The target is small ribosomal subunit protein bS6 from Dehalococcoides.

Target sequence: MAASELLKSRVENLRDYELVVILTTDTPKEKVEAILEGISKTIAEKDGSFTEVNHWGKRKLAYLIGRYGEGYYVFIKMKAKPSSIRKINADLRISEQVIRHMAINMDEE

Starting nanobody, numbered sequentially along the chain: QLQLVESGGGLVQAGGSMRLSCAASRNIFIYDMGWHRQAPGKQRELVAKIEFDDTDYADSVKGRFTISRDNTKNTVYLQMNSLKVEDTAVYYCAATAMQTGEEYWGQGTQVTVSS

The predicted pose of the binder on its target:
């Protein structure tokens, strides 16, 4: 890797993110923890970490998504690089247990 | 406590357009946001709501009104096009905390549509 490309890779900084993940209510606790562990490993590959994990629990959805009228909400605060967030979003988008998810960069406020 | 302040209301001719803004006192990312309205002598009714990227509208405003949010500015908007006299009302911004279900309301802004 050329020195300039190495320096470019070192410029990506950790940012403060908040992530809401809504899971199907029939997701077993073990699978919920596996999904969270997967997210944690993804950000840790680039020096990220969770700063807070809050299980908000079951909550009614504004309307049905598929066959579900409720979802299991998890709210996560983390430090992560933007590239890690892009990978997390891609992984969650294709997960069958994930009804919805949204991440926001808190540093852009 | 989440505080909501509406602005942008006023007098507009039928067929015209108006944009309402709702400024929140803190991050609205974890709130479900909506606009309601109340005409004199009528019950308050939901006009539009936005939950993450999902939007929903009252039948009477579909195709004419658009709700949007800017989480980085803590602001929710209601773009109102093709306004009708029957759209005359006080418009309220509302937020529901995703975690607790607690509701927060603004003071309202008057929209008057003249023929």

Nothing here was measured; every structure and every effect on binding is a prediction.

## Mutant 1: N27W+Q99L

In the starting binder, the first parent, Asn27 of CDR1 lay against target Met106 and Gln99 of CDR3 against target Trp56. N27W+Q99L appeared to impair predicted binding. The mutant could not be placed reliably on the target, so its contacts were unknown, and the two polar-to-hydrophobic substitutions could not be judged separately.

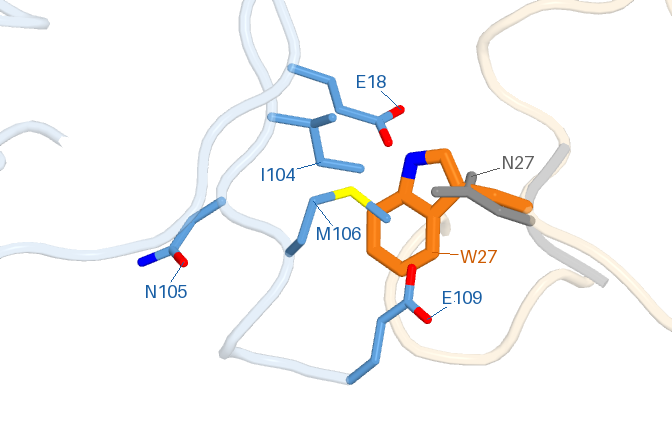
N27W laid onto the parent's pose, with the old side chain gray, the new one orange and target residues, including Glu18 and Met106, blue. The close-ups each come from a single predicted structure, whose polar contacts are dashed; the text goes by what most predictions agree on, which may be fewer bonds.

## Mutant 2: N27F+D54W

Aromatic rings replaced binder Asn27, beside target Met106, and CDR2 Asp54, which formed a salt bridge with target Arg100. This variant was predicted to bind worse than the parent. No dependable binding geometry emerged. Losing the charge pair may have mattered, but so may the bulk of either ring.

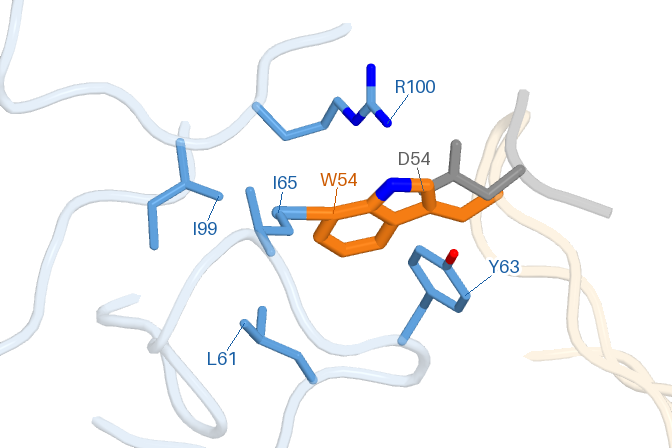
D54W with target Leu61, Tyr63, Ile65 and Arg100.

## Mutant 3: F52Y+D53Y

In CDR2, Phe52 rested on target Val20, Ile22, Arg100 and Met102, while its neighbor Asp53 only grazed the last two. Once F52Y+D53Y was made, the modelled interaction was undermined. The binder's placement became uncertain. A hydroxyl is costly to bury on a largely nonpolar patch, which could count against binder Tyr52, though the added ring at 53 could equally be responsible.

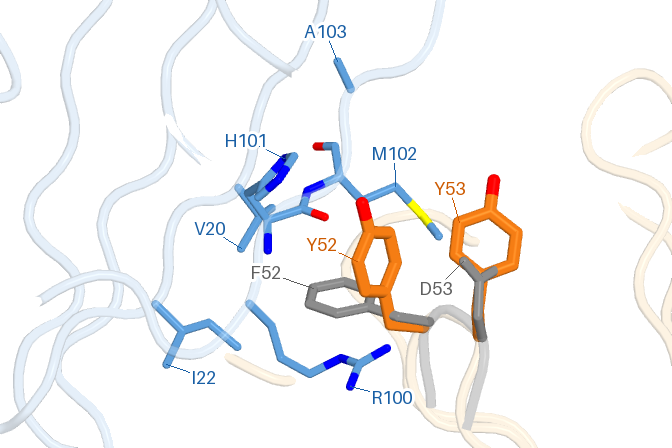
F52Y+D53Y laid onto the parent's pose, near target Val20, Ile22, Arg100 and Met102.

## Mutant 4: N27E+K49E

Binder Asn27 touched target Met106, and Lys49 in CDR2 just reached target Ala62. N27E+K49E on the binder left predicted binding about level with the parent, which was retained. Binder Glu27 still met target Met106 but sat near the like charge of target Glu18, while binder Glu49 leaned on target Leu64. Repulsion and new packing may have cancelled, or both may have mattered little.

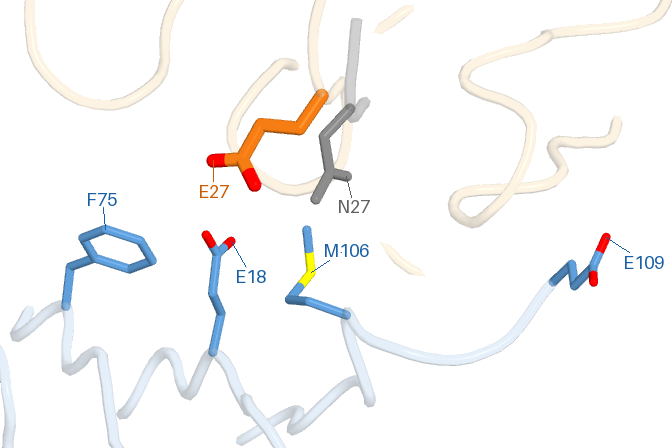
N27E with target Glu18, Phe75, Met106 and Glu109.

## Mutant 5: D54G

This substitution removed the side chain of binder Asp54, the partner of target Arg100. D54G was a predicted loss for binding. No trustworthy complex resulted. Glycine gives up the salt bridge, offers no side-chain packing in exchange and makes the loop more flexible, any of which could explain the cost.

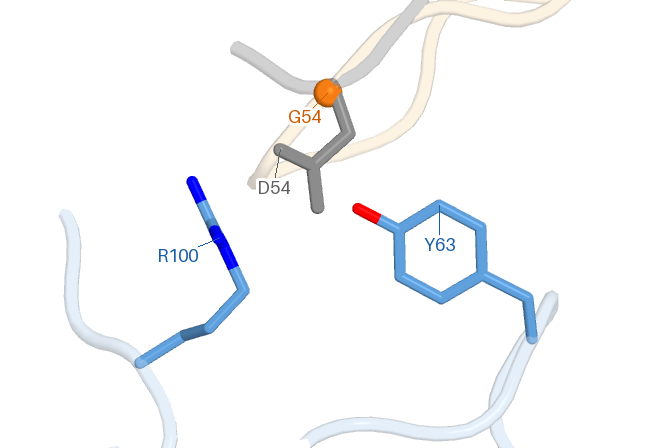
D54G laid onto the parent's pose, beside target Tyr63 and Arg100.

## Mutant 6: D53G+M98L

Binder Asp53 lightly brushed target Arg100 and Met102. In CDR3, Met98 lay against target Trp56 and Arg59, with a backbone hydrogen bond to the latter. Given D53G+M98L, binding was expected to diminish. The new contacts could not be established. Branched leucine may fit less well than flexible methionine, or glycine may have loosened CDR2.

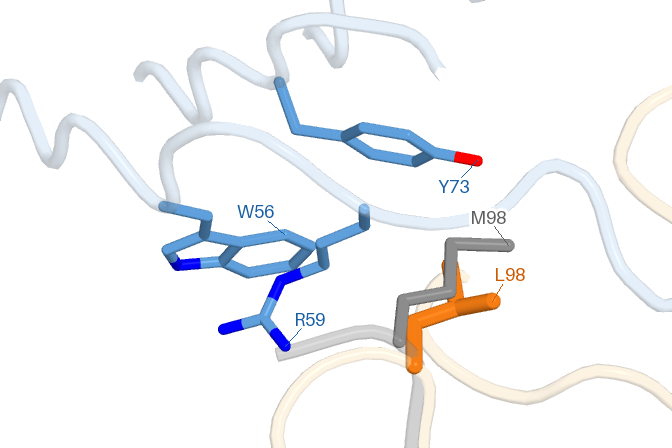
M98L with target Trp56, Arg59 and Tyr73.

## Mutant 7: I30A

Ile30 in CDR1 sat against two target aromatics, Trp56 and Phe75. I30A appeared to weaken computed binding. The mutant had no well-defined position on the target, but a reasonable inference is that alanine's lone methyl group was too short to cover these rings.

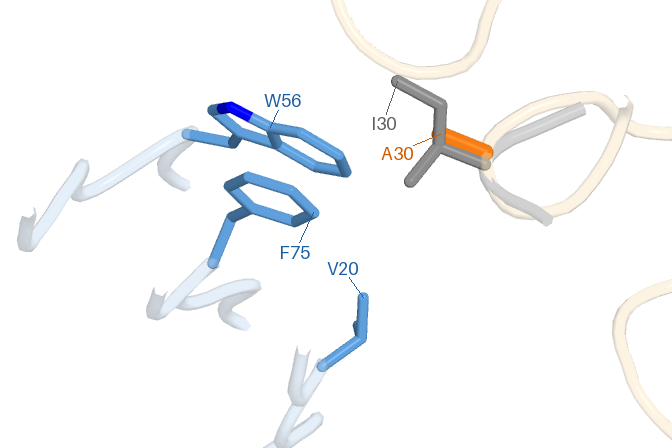
I30A with target Val20, Trp56 and Phe75.

## Mutant 8: N27W

Here binder Asn27, next to target Met106, became tryptophan with no accompanying substitution. The prediction for this variant was poorer binding than the parent's. Its docking was uncertain, though the large indole may have been hard to accommodate where glutamate had been tolerated. N27W could therefore account for the first mutant's result, leaving the effect of Q99L unknown.

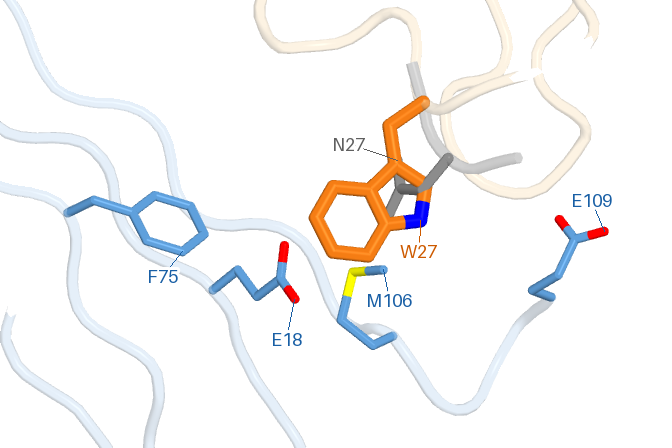
N27W with target Glu18, Phe75, Met106 and Glu109.

## Mutant 9: I30T+Q99E

Binder Ile30 contacted target Trp56 and Phe75, and binder Gln99 shared that tryptophan. Once I30T+Q99E was made, the predicted interaction was strengthened, and this mutant became the parent.

Both new residues kept the old partners, so the contacts alone did not explain the gain. Threonine, unlike alanine, retains isoleucine's branched shape, and glutamate may suit the positive charge of nearby target Arg59. Neither substitution could be credited on its own.

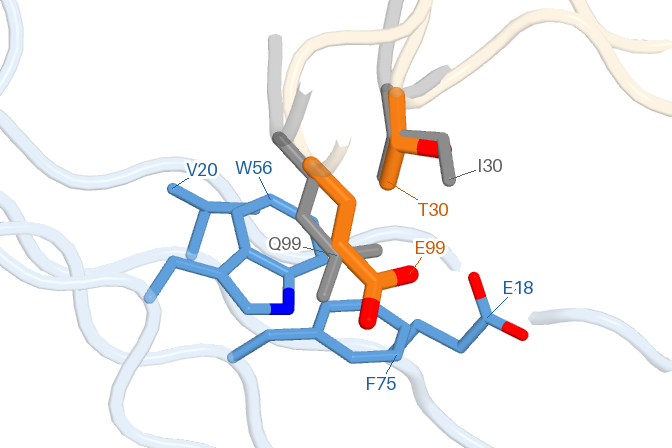
I30T+Q99E with target Glu18, Val20, Trp56 and Phe75.

## Mutant 10: E99Y

The parent's newly acquired Glu99 rested on target Trp56. E99Y on the binder sent predicted binding far below the parent's. No reliable arrangement of the two proteins was found. Tyrosine might seem a natural partner for tryptophan, but its ring was perhaps too large here, and the lost charge may have added to the cost.

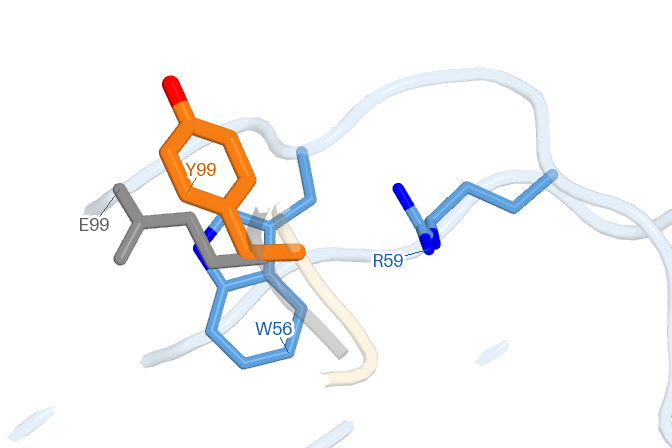
E99Y with target Trp56 and Arg59.

## Mutant 11: D32V+A58L

Asp32 in CDR1 had paired with target Arg59 in the starting design, but in the current parent neither it nor CDR2 Ala58 made a lasting contact. D32V+A58L was a predicted gain for binding, and both substitutions were carried forward.

Binder Val32 only skimmed target Leu61, and binder Leu58 had no consistent partner. The main additions lay elsewhere: binder Lys49 met target Tyr63, binder Glu51 formed a salt bridge with target Arg100, and binder Met98 reached target Tyr73. One or both substitutions probably acted indirectly, by changing how the loops settled.

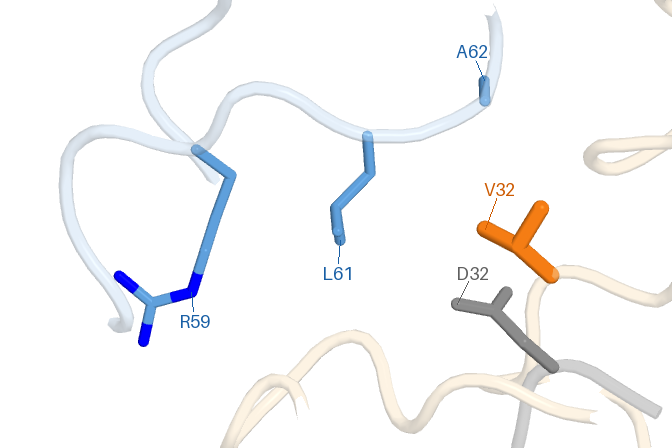
D32V with target Arg59, Leu61 and Ala62.

## Mutant 12: F29V+D54M

Phe29 in CDR1 spanned target Glu18, Val20, Met102 and Ile104. Binder Asp54 lay against target Tyr63 and Arg100, still paired with the arginine's charge. Given F29V+D54M, binding was expected to fall sharply. The complex could not be modelled with confidence. Valine probably could not cover the broad patch beneath the phenyl ring, although the lost salt bridge may also have contributed.

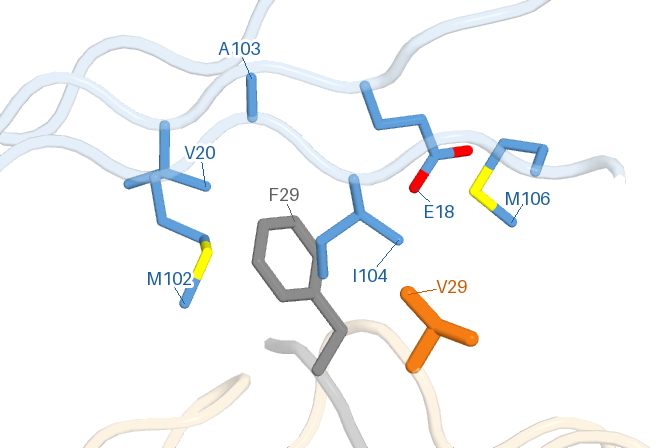
F29V with target Glu18, Val20, Met102 and Ile104.

## Mutant 13: D54Y+E99S

Two binder acids were replaced: Asp54, which contacted target Tyr63 and Arg100, and Glu99, which touched target Trp56 and made a backbone hydrogen bond to target Arg59. D54Y+E99S appeared to have little effect on predicted binding, and the parent stayed.

Binder Tyr54 lay against target Arg100, binder Ser99 kept both of glutamate's interactions, and binder Phe52 picked up target His101. Neither charge was indispensable in this combination. Tyrosine's packing may have made up for the salt bridge in a way that glycine could not.

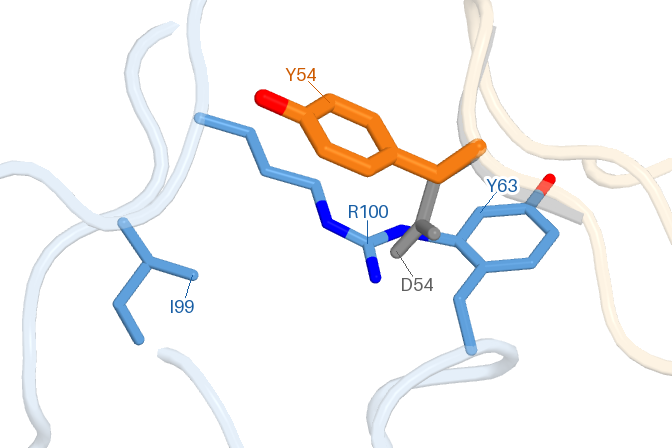
D54Y with target Tyr63, Ile99 and Arg100.

## Mutant 14: E99P

Proline took the place of binder Glu99, which touched target Trp56 and had a backbone hydrogen bond to target Arg59. This variant was predicted to bind far worse than the parent.

Binder Pro99 still touched the tryptophan, but the hydrogen bond was gone. Proline lacks an amide hydrogen and restricts the backbone, which likely explains its difference from serine. Binder Glu51 also lost target Arg100, and binder Met98 lost target Tyr73. New packing by binder Asn27, Phe29 and Asp53 evidently did not compensate.

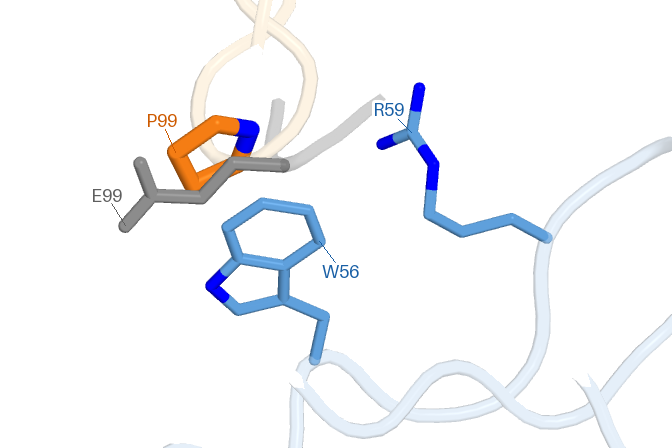
E99P with target Trp56 and Arg59.

## Mutant 15: L58I

Binder Leu58 had no persistent contact with the target. Once L58I was made, the modelled interaction remained about as in the parent, and leucine was kept. Binder Ile58 just brushed target Leu64, and binder Phe52 gained target His101. A position so peripheral probably discriminates little between two similar hydrophobic side chains.

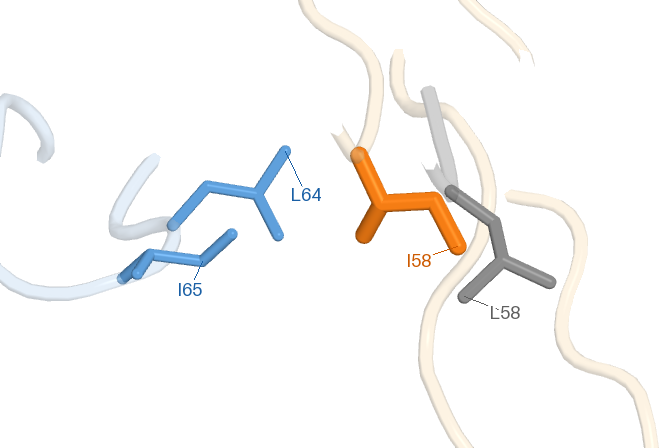
L58I with target Leu64 and Ile65.

## Mutant 16: M98I+E99P

Binder Met98 and Glu99 each touched target Trp56 and made a backbone hydrogen bond to target Arg59; the methionine also reached target Tyr73. M98I+E99P on the binder brought predicted binding down relative to the parent.

The binder shifted on the target. Its Ile98 kept the hydrogen bond and lay against target Trp56 and Arg59 but no longer Tyr73, while its Pro99 retained only the tryptophan contact. Binder Lys49 lost target Tyr63, and binder Glu51 lost its salt bridge. Proline, damaging on its own, was the likelier cause.

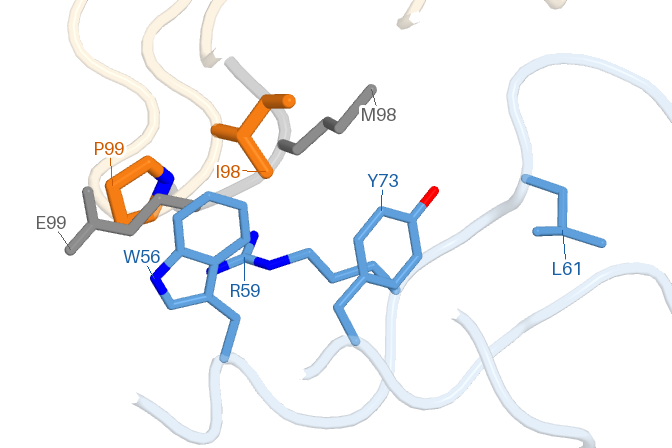
M98I+E99P with target Trp56, Arg59, Leu61 and Tyr73.

## Mutant 17: F52L

In this parent, Phe52 of CDR2 rested on target Val20 and Met102. F52L was a computed gain for binding and was kept. Binder Leu52 held both contacts and added target Arg100 and His101, while binder Asp53 settled against target Met102. A smaller, nonplanar hydrophobic side chain may have let the loop fit more closely to the target's strands. That reading also agrees with the poorer prediction for the bulkier F52Y+D53Y.

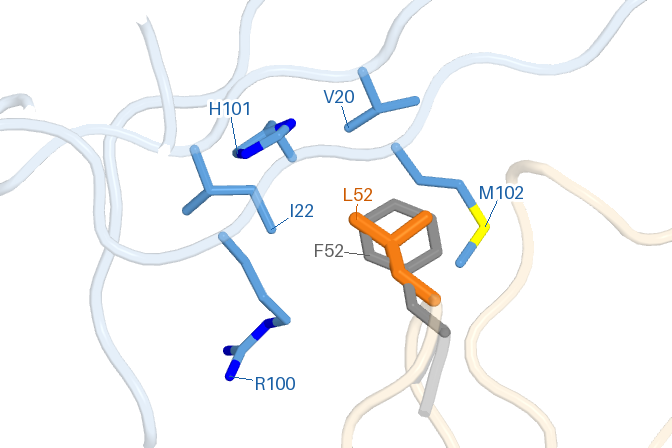
F52L with target Val20, Arg100, His101 and Met102.

## What the predictions favored

The best design overall was mutant 17, which carried I30T+D32V+F52L+A58L+Q99E. It was predicted to bind far better than the start, with a confidently modelled interface.

Final sequence: QLQLVESGGGLVQAGGSMRLSCAASRNIFTYVMGWHRQAPGKQRELVAKIELDDTDYLDSVKGRFTISRDNTKNTVYLQMNSLKVEDTAVYYCAATAMETGEEYWGQGTQVTVSS

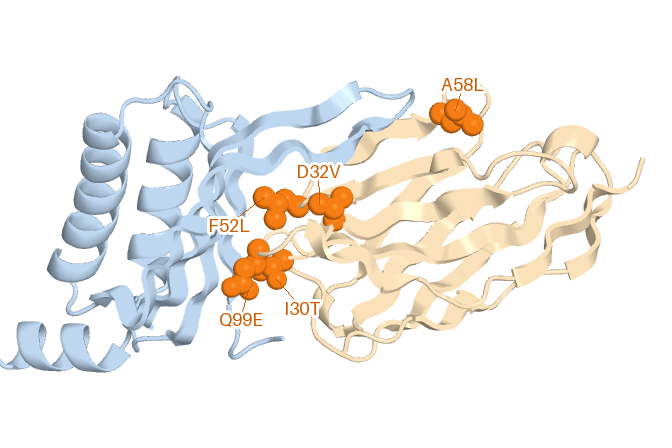
The whole final complex, with the target pale blue, the binder pale orange and the side chains that differ from the start as orange spheres.

The predictions favored hydrophobic coverage of the target's strands by all three CDRs. Binder Phe29, Leu52 and Met98 converged on target Val20, with the first two also covering target Met102 and the methionine reaching target Trp56 and Tyr73. Leucine was preferred to phenylalanine at binder position 52, and position 30 suited a branched side chain, threonine or isoleucine, against target Trp56 and Phe75. The case for keeping binder Phe29 and Met98 was less direct, since they were changed only in double mutants.

Polar contacts surrounded this core. Binder Glu51 and Asp54 paired with target Arg100, although tyrosine at 54 was tolerated alongside E99S. Binder positions 98 and 99 made backbone hydrogen bonds to target Arg59, which glutamate or serine at 99 preserved. Binder Val32 and Leu58 were favored as a pair despite little direct contact.

On the binder, the predictions argued against tryptophan at 27, against trimming 30 to alanine or 54 to glycine, and strongly against tyrosine or proline at 99.